# Antibody substitutions against a Roadblock/LAMTOR2 domain

The target is a bacterial Roadblock/LAMTOR2 domain-containing protein.

Target sequence: MSFRERLKNIVEQVDGAIGALIMGYDGIPIDECILPDVSLDVQLLAVEYATLLKEIKRTVDVLKTGGMEEVSISTGELRVVIRALNEEFFLVLLMVKDGNFGLGRYLLRLNASVFREMLQD

Starting antibody Fv: VH: QLQLQESGPGLVKPSETLTLTCTVSGGPVINKLAYLVWIRQPPGKGLEWIGHIIALGYTNYNPSLKSRVTVSVDTSKNQFSLKLNSVAATDTALYYCARIRRFPSEAHFVIWGQGTLVTVSS VL: QSALTQPASVSGSPGQSITISCTGTSSNLGDSNDVSWYQQHPGKAPELMIYKNSKRPSGVSDRFSGSKSGNTASLTISGLQAEDEADYYCSSILVGGDIVFGGGTKLTVL

Predicted complex (target, then binder):
Amino acid sequence: MSFRERLKNIVEQVDGAIGALIMGYDGIPIDECILPDVSLDVQLLAVEYATLLKEIKRTVDVLKTGGMEEVSISTGELRVVIRALNEEFFLVLLMVKDGNFGLGRYLLRLNASVFREMLQD
Amino acid sequence: QLQLQESGPGLVKPSETLTLTCTVSGGPVINKLAYLVWIRQPPGKGLEWIGHIIALGYTNYNPSLKSRVTVSVDTSKNQFSLKLNSVAATDTALYYCARIRRFPSEAHFVIWGQGTLVTVSS
Amino acid sequence: QSALTQPASVSGSPGQSITISCTGTSSNLGDSNDVSWYQQHPGKAPELMIYKNSKRPSGVSDRFSGSKSGNTASLTISGLQAEDEADYYCSSILVGGDIVFGGGTKLTVL
């Protein structure tokens, strides 16, 4: 099963999900699944979240409280769940404000080990 | 082992299009964890990044060359290519292809081709 | 104009230590940008000497060390030897994927 197929399965299971990505801190997606009617600038989103998460990761590392595992962002229109996979890559799940946030978090955590295995050289 | 080899014309006339191909052996050209990169070096000058392509077809180009450059991949031939339009004498250079891992690891973070000299002359 | 600034040349005598600087901005050589260093002998492809600011690939002498502070990266070569005479380039990758190089530094061993 490909990265895209696994991302699609997550998006289909979460009410209100509009897309999912696997990407690196270089600001570039590895793969993505975005619903067809969603107007998102994926390249801009990837760069902005990579920049933000690098700062969060640096801060967490300086405090020596263990590695960054999860970040969530709520805006007026969206909820975003981000789960770290390793030092280099993370998952992003995007949903509407009313989306099933708890299930989204659960599914990212449940699938993290499989994505991590697929990223090994 | 993964190896890269440039091929293409050594001489190109002004205003024509330069096309170079990088053939990848020892592994697939498509790798979601790497950049497929073109770099050049004019005689007696420094290294200049031209551009690259990555998984999903995303491309990045040097802003100074962006209007004239295209990088593409041919998975059936295990190759990636550079097109540079409307060449001039200032495009005379040694051209390298390279594969750079998106996230560094110990060995083989960067693999360079051997380079091919392209001269732009009438 | 190179996006990263290096001195055009440096020189040293055998056995000495020398340092080559590489200066950029917060957008191309800041906290979010890892620096690599390449050595290039005449007629040869560049070879990676330092990656991730300070790490050496297997097979690179421990006489080569790298560091980064603020918007400046440094390559230090200790115990200078004649074969260290070469051109040296710093490089970084921006968030978003653009790659930049320094203008290069010619090291002369006297």

Every structure and effect on binding described here comes from computation rather than experiment.

## The light-chain loops and CDR-H1

If you make L:G96N in the starting design, predicted binding goes down sharply. (H: and L: mark the antibody's heavy and light chains, target residues have no prefix, and each chain is numbered sequentially.) L:Gly96, in CDR-L3, forms a backbone-to-backbone hydrogen bond with Asp26, whereas the mutant cannot be placed reliably on the target. This close approach may need glycine's small size or backbone freedom. The starting design stays.

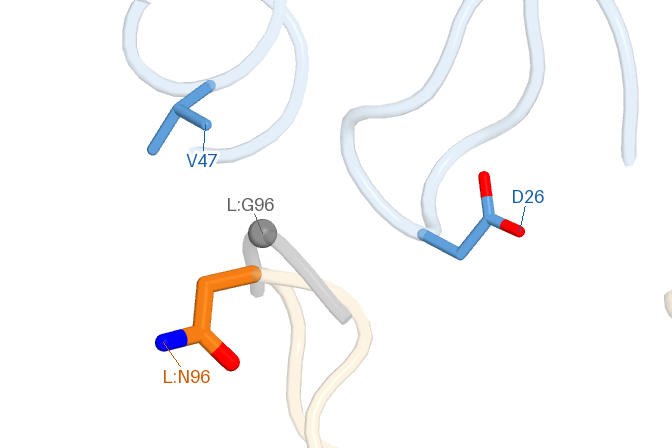
L:G96N near target Asp26 and Val47, with the old side chain in gray, the new one in orange and target residues in blue. Only one of the repeated predictions is pictured each time, with dashes for its possible hydrogen bonds; only those that persist from model to model count as bonds in the text.

Should L:S32Y be adopted, the target is expected to be held more tightly. In CDR-L1, L:Ser32 rests against the helix residue Lys54 and shares a backbone hydrogen bond with it. Tyrosine keeps both contacts and reaches Glu55, adding packing and a hydrogen bond that may explain the gain. This mutant becomes the best design so far.

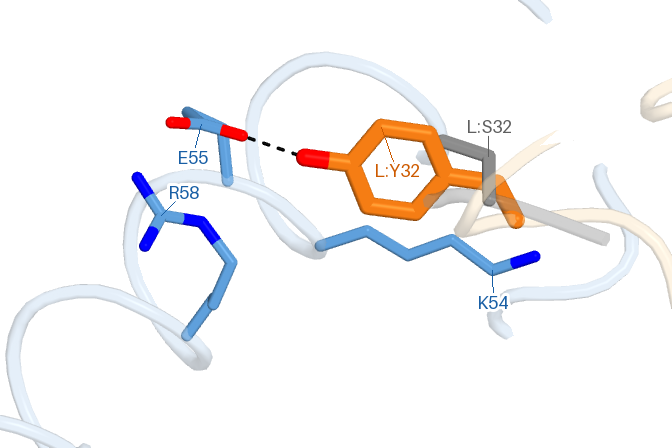
L:S32Y beside target Lys54, Glu55 and Arg58.

Predicted affinity after H:K32H, H:Y35F and L:V95I stands above that of the best design so far. In CDR-H1, H:His32 still lies against Phe3 and Ile30, shedding both lysine's salt bridge to Asp31 and its positive charge near Arg4. H:Phe35 stays on Ile28 but lacks the hydroxyl that bonded to Asp26. In CDR-L3, the larger L:Ile95 touches Lys54 as well as Val47. This mutant alone cannot apportion the credit, and all three substitutions are carried forward.

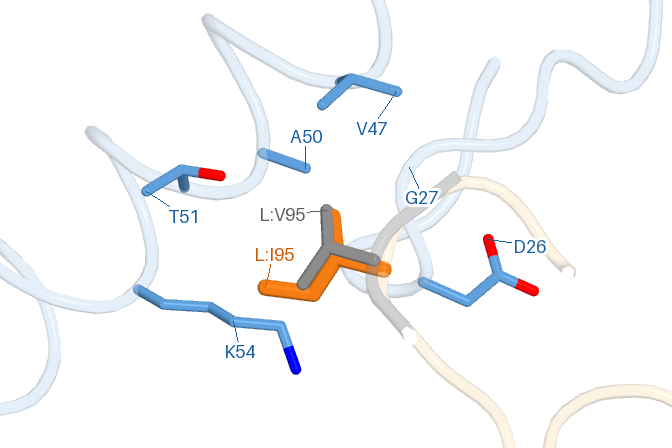
L:V95I among target Val47, Ala50, Thr51 and Lys54.

Taken on its own, the reversal H:H32K appears binding-neutral in the model. Lysine regains the Asp31 salt bridge and keeps Ile30 but leaves Phe3, plausibly an even trade. The preceding gain therefore more likely comes from H:Y35F, L:V95I or both. H:His32 is kept.

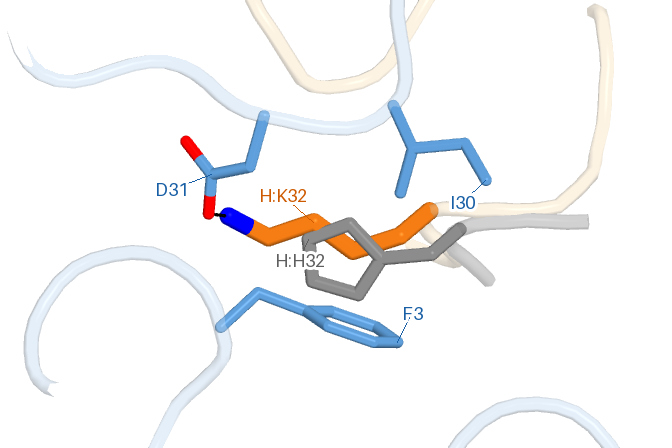
H:H32K with target Phe3, Ile30 and Asp31.

## CDR-H2, CDR-H3 and neighboring loops

If you make H:N60H in CDR-H2, computed binding goes down. H:Asn60 only grazes Gln43, while histidine forms a hydrogen bond to it. The contacts do not explain the loss, and asparagine stays.

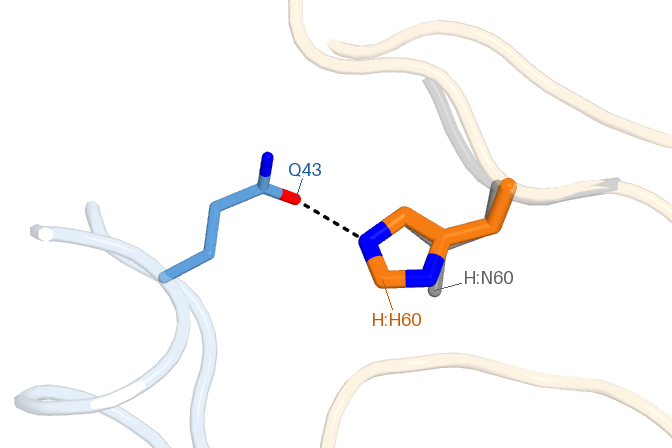
H:N60H beside target Gln43.

Should H:N60L, H:R101H and L:G96K be adopted, the target is predicted to be held far more weakly. The heavy-chain substitutions remove only marginal contacts, with Gln43 and Asp121 respectively. L:Lys96 loses the backbone hydrogen bond to Asp26, and neighboring L:Ile95 comes away from Val47. Given the result for L:G96N, losing glycine is the likeliest cause, though it is not isolated here. None is kept.

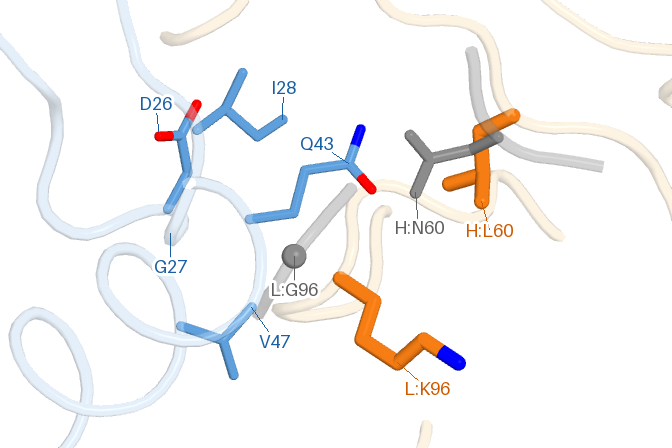
L:G96K and H:N60L near target Asp26, Ile28, Gln43 and Val47.

Modelled affinity after H:L33P, H:F103M and L:Y32S stands about level with that of the best design so far. H:Pro33 retains leucine's contacts with Phe89 and Leu119 and adds Ile30, while H:His32 loses Phe3 and Ile30. In CDR-H3, H:Met103 keeps Glu88 and Phe89 but exchanges Tyr25 and Asp26 for Leu119. L:Ser32 gives up the hydrogen bond to Glu55. Gains and losses may cancel, and the mutant is set aside.

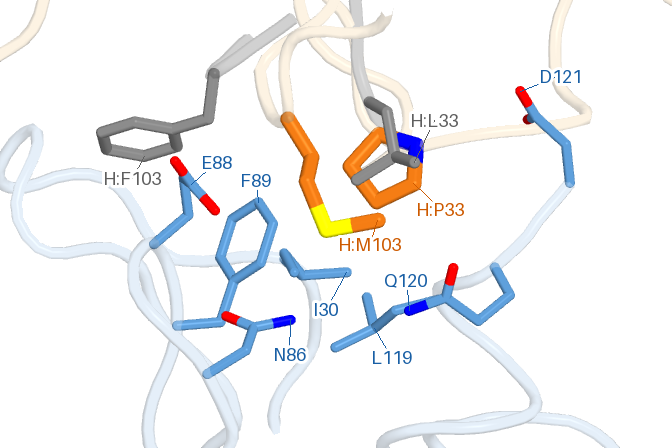
H:F103M and H:L33P with target Ile30, Glu88, Phe89 and Leu119.

Taken as a pair, L:I95L and L:G96S appear to disfavor predicted binding strongly. Isoleucine's packing against Val47 and Lys54 dwindles to glancing contact with leucine, and serine loses the Asp26 backbone bond. Even a small side chain may unsettle this part of CDR-L3, although leucine's different branching could share the blame. Both are dropped.

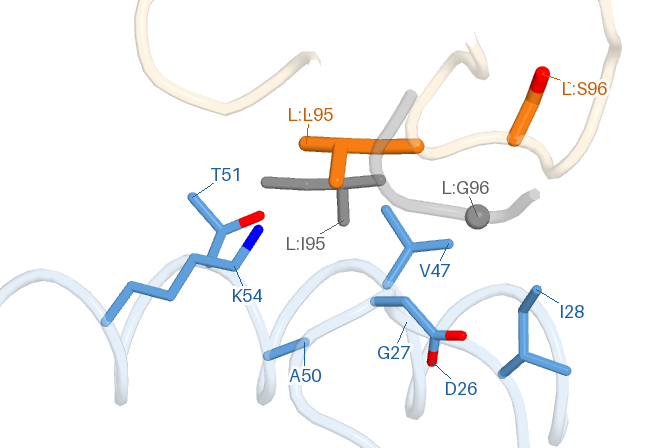
L:I95L and L:G96S near target Asp26, Val47, Thr51 and Lys54.

If you make H:F103T, predicted binding stays roughly put. The phenylalanine ring spans Tyr25, Asp26, Glu88 and Phe89, while threonine reaches only Phe89. Its neighbors may compensate, since H:Arg102 now meets Phe89 and H:Pro104 meets Glu88. The ring seems dispensable, but without a gain H:Phe103 remains.

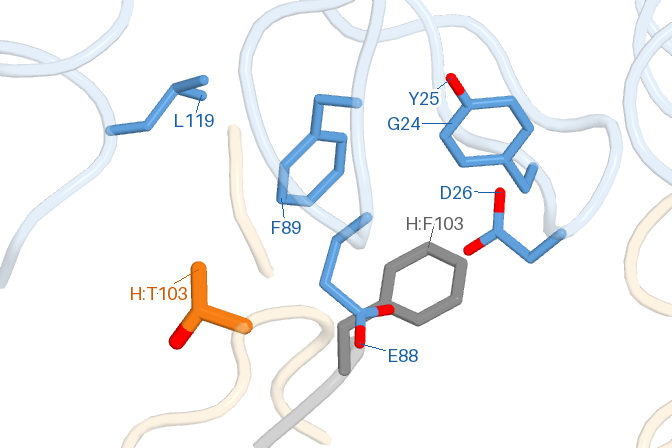
H:F103T with target Tyr25, Asp26, Glu88 and Phe89.

## Around the target strand from Ile28 to Glu32

Should H:Y58R be adopted, the modelled hold on the target weakens. In CDR-H2, H:Tyr58 lies against Pro29, Val42 and Gln43 and donates a hydrogen bond to Glu32. Arginine touches only Ile28 and Gln43, forming no salt bridge with Glu32 despite its charge. A flat ring with a hydroxyl probably fits this spot better, and tyrosine stays.

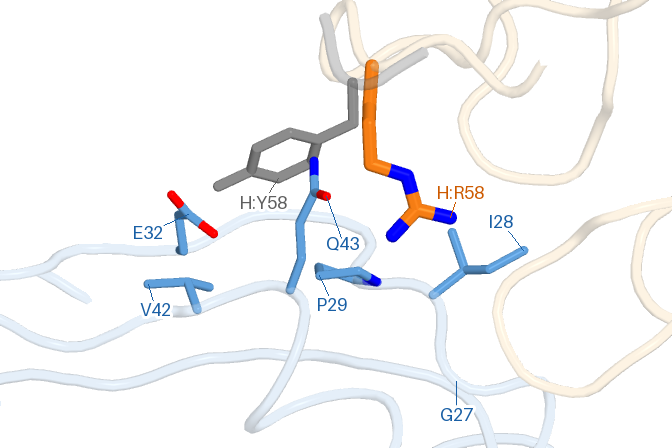
H:Y58R among target Ile28, Pro29, Glu32, Val42 and Gln43.

Computed affinity after H:I30S, H:Y58R and H:F103V stands below that of the best design so far. Neither H:Ile30 nor its replacement makes lasting contact with the target. H:Arg58 retains only Pro29, and H:Val103 only Phe89. The arginine, already unfavorable alone, could account for the decline. The mutant is not carried forward.

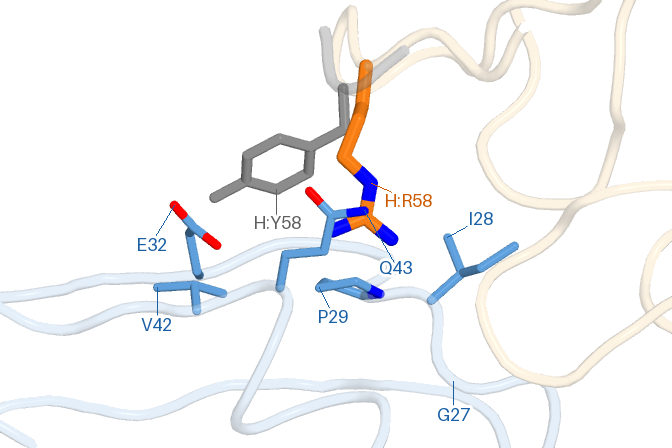
H:Y58R in this triple mutant, with target Pro29, Glu32, Val42 and Gln43.

Taken together, H:H32K, H:Y58R and H:F103V appear to disfavor binding in the model. H:Lys32 pairs with Asp31 but sits near the like-charged Arg4. H:Arg58 keeps just Gln43, H:Val103 merely brushes Glu88, and H:Leu33 loses Phe89. The missing tyrosine is again a plausible cause, and the best design so far is unchanged.

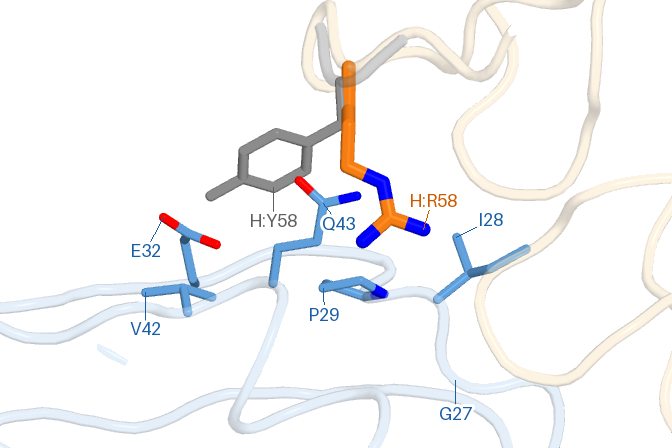
H:Y58R with target Ile28, Pro29, Glu32 and Gln43.

If you make H:R102V, L:Y32W and L:G96Y, predicted binding falls steeply. Beforehand, H:Arg102 forms a salt bridge with Asp26 and hydrogen bonds to the backbone of Ile28 and Pro29, none of which a valine side chain can supply. Tryptophan replaces the tyrosine that bonds to Glu55, and L:Tyr96 puts bulk at the sensitive glycine site. No dependable complex emerges, so the new contacts are unknown, and losing glycine could suffice to explain the fall. All three are discarded.

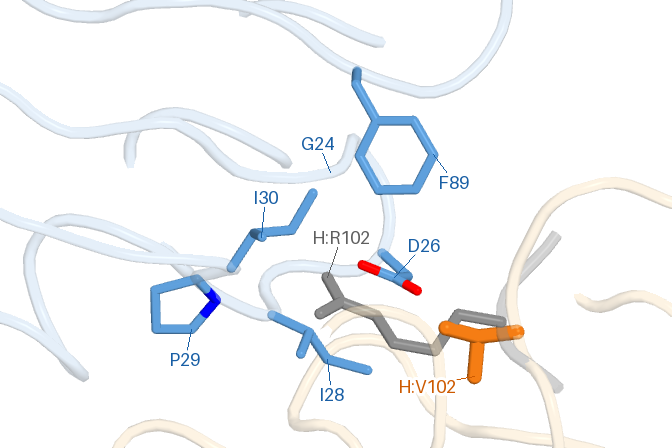
H:R102V near target Asp26, Ile28, Pro29 and Phe89.

Should H:L56F and H:F103M be adopted, the target is expected to be held more weakly. H:Leu56 in CDR-H2 runs along Pro29, Asp31 and Glu32, but phenylalanine meets only Asp31, and nearby H:Tyr58 loses Val42. H:Met103 keeps only Phe89. Because replacing H:Phe103 is tolerated in some other mutants, a poor fit of H:Phe56 is the likelier explanation. Neither is retained.

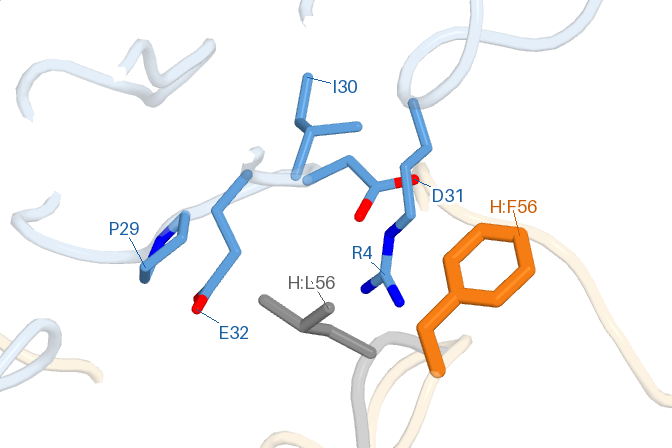
H:L56F along target Pro29, Ile30, Asp31 and Glu32.

Predicted affinity after H:H32Y and L:Y32E stands above that of the best design so far. H:Tyr32 preserves histidine's contacts with Phe3 and Ile30 and extends to Leu119, packing against it and hydrogen bonding to its backbone. L:Glu32 trades the hydrogen bonds with Lys54 and Glu55 for a salt bridge to Lys54, although it sits near Glu55's negative charge. Elsewhere, H:Asn60 gains a hydrogen bond to Gln43. Either substitution or both may drive the gain, and both are kept.

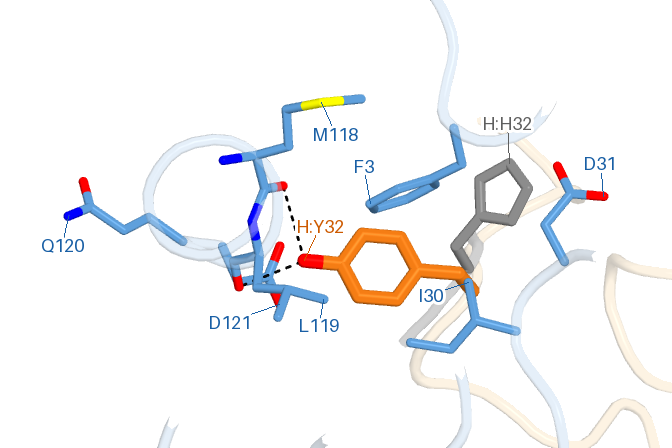
H:H32Y with target Phe3, Ile30 and Leu119.

## The whole interface

The best design overall differs from the start by H:K32Y, H:Y35F, L:S32E and L:V95I. Its predicted binding is far stronger, and its interface is modelled with confidence.

Final sequence: VH: QLQLQESGPGLVKPSETLTLTCTVSGGPVINYLAFLVWIRQPPGKGLEWIGHIIALGYTNYNPSLKSRVTVSVDTSKNQFSLKLNSVAATDTALYYCARIRRFPSEAHFVIWGQGTLVTVSS VL: QSALTQPASVSGSPGQSITISCTGTSSNLGDENDVSWYQQHPGKAPELMIYKNSKRPSGVSDRFSGSKSGNTASLTISGLQAEDEADYYCSSILIGGDIVFGGGTKLTVL

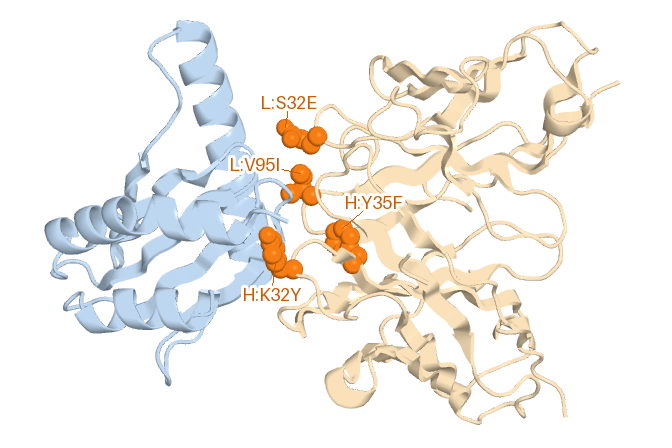
The final complex, with the target in pale blue, the binder in pale orange and side chains that differ from the start as orange spheres.

The predictions favor a binder centered on Asp26 and the strand that follows it. L:Gly96 bonds to the Asp26 backbone, while H:Arg102 supplies a countercharge and hydrogen bonds to the strand, though its contribution is never tested alone. Hydrophobic H:Phe35 and H:Ile54 cover Ile28, aliphatic H:Leu56 follows the strand, and H:Tyr58 provides a ring for Pro29 and Val42 and a hydroxyl for Glu32.

Around this center, the favored combination has a tyrosine at H:32 spanning Phe3, Ile30 and Leu119, a branched hydrophobic residue at L:95 against Val47, and a polar side chain at L:32 long enough to engage Lys54 or Glu55. Position H:103 is more forgiving and accepts threonine.

The predictions argue against arginine at H:58, histidine at H:60 and probably phenylalanine at H:56. Above all, they favor keeping glycine at L:96, since every mutant that replaces it is predicted to bind far more weakly.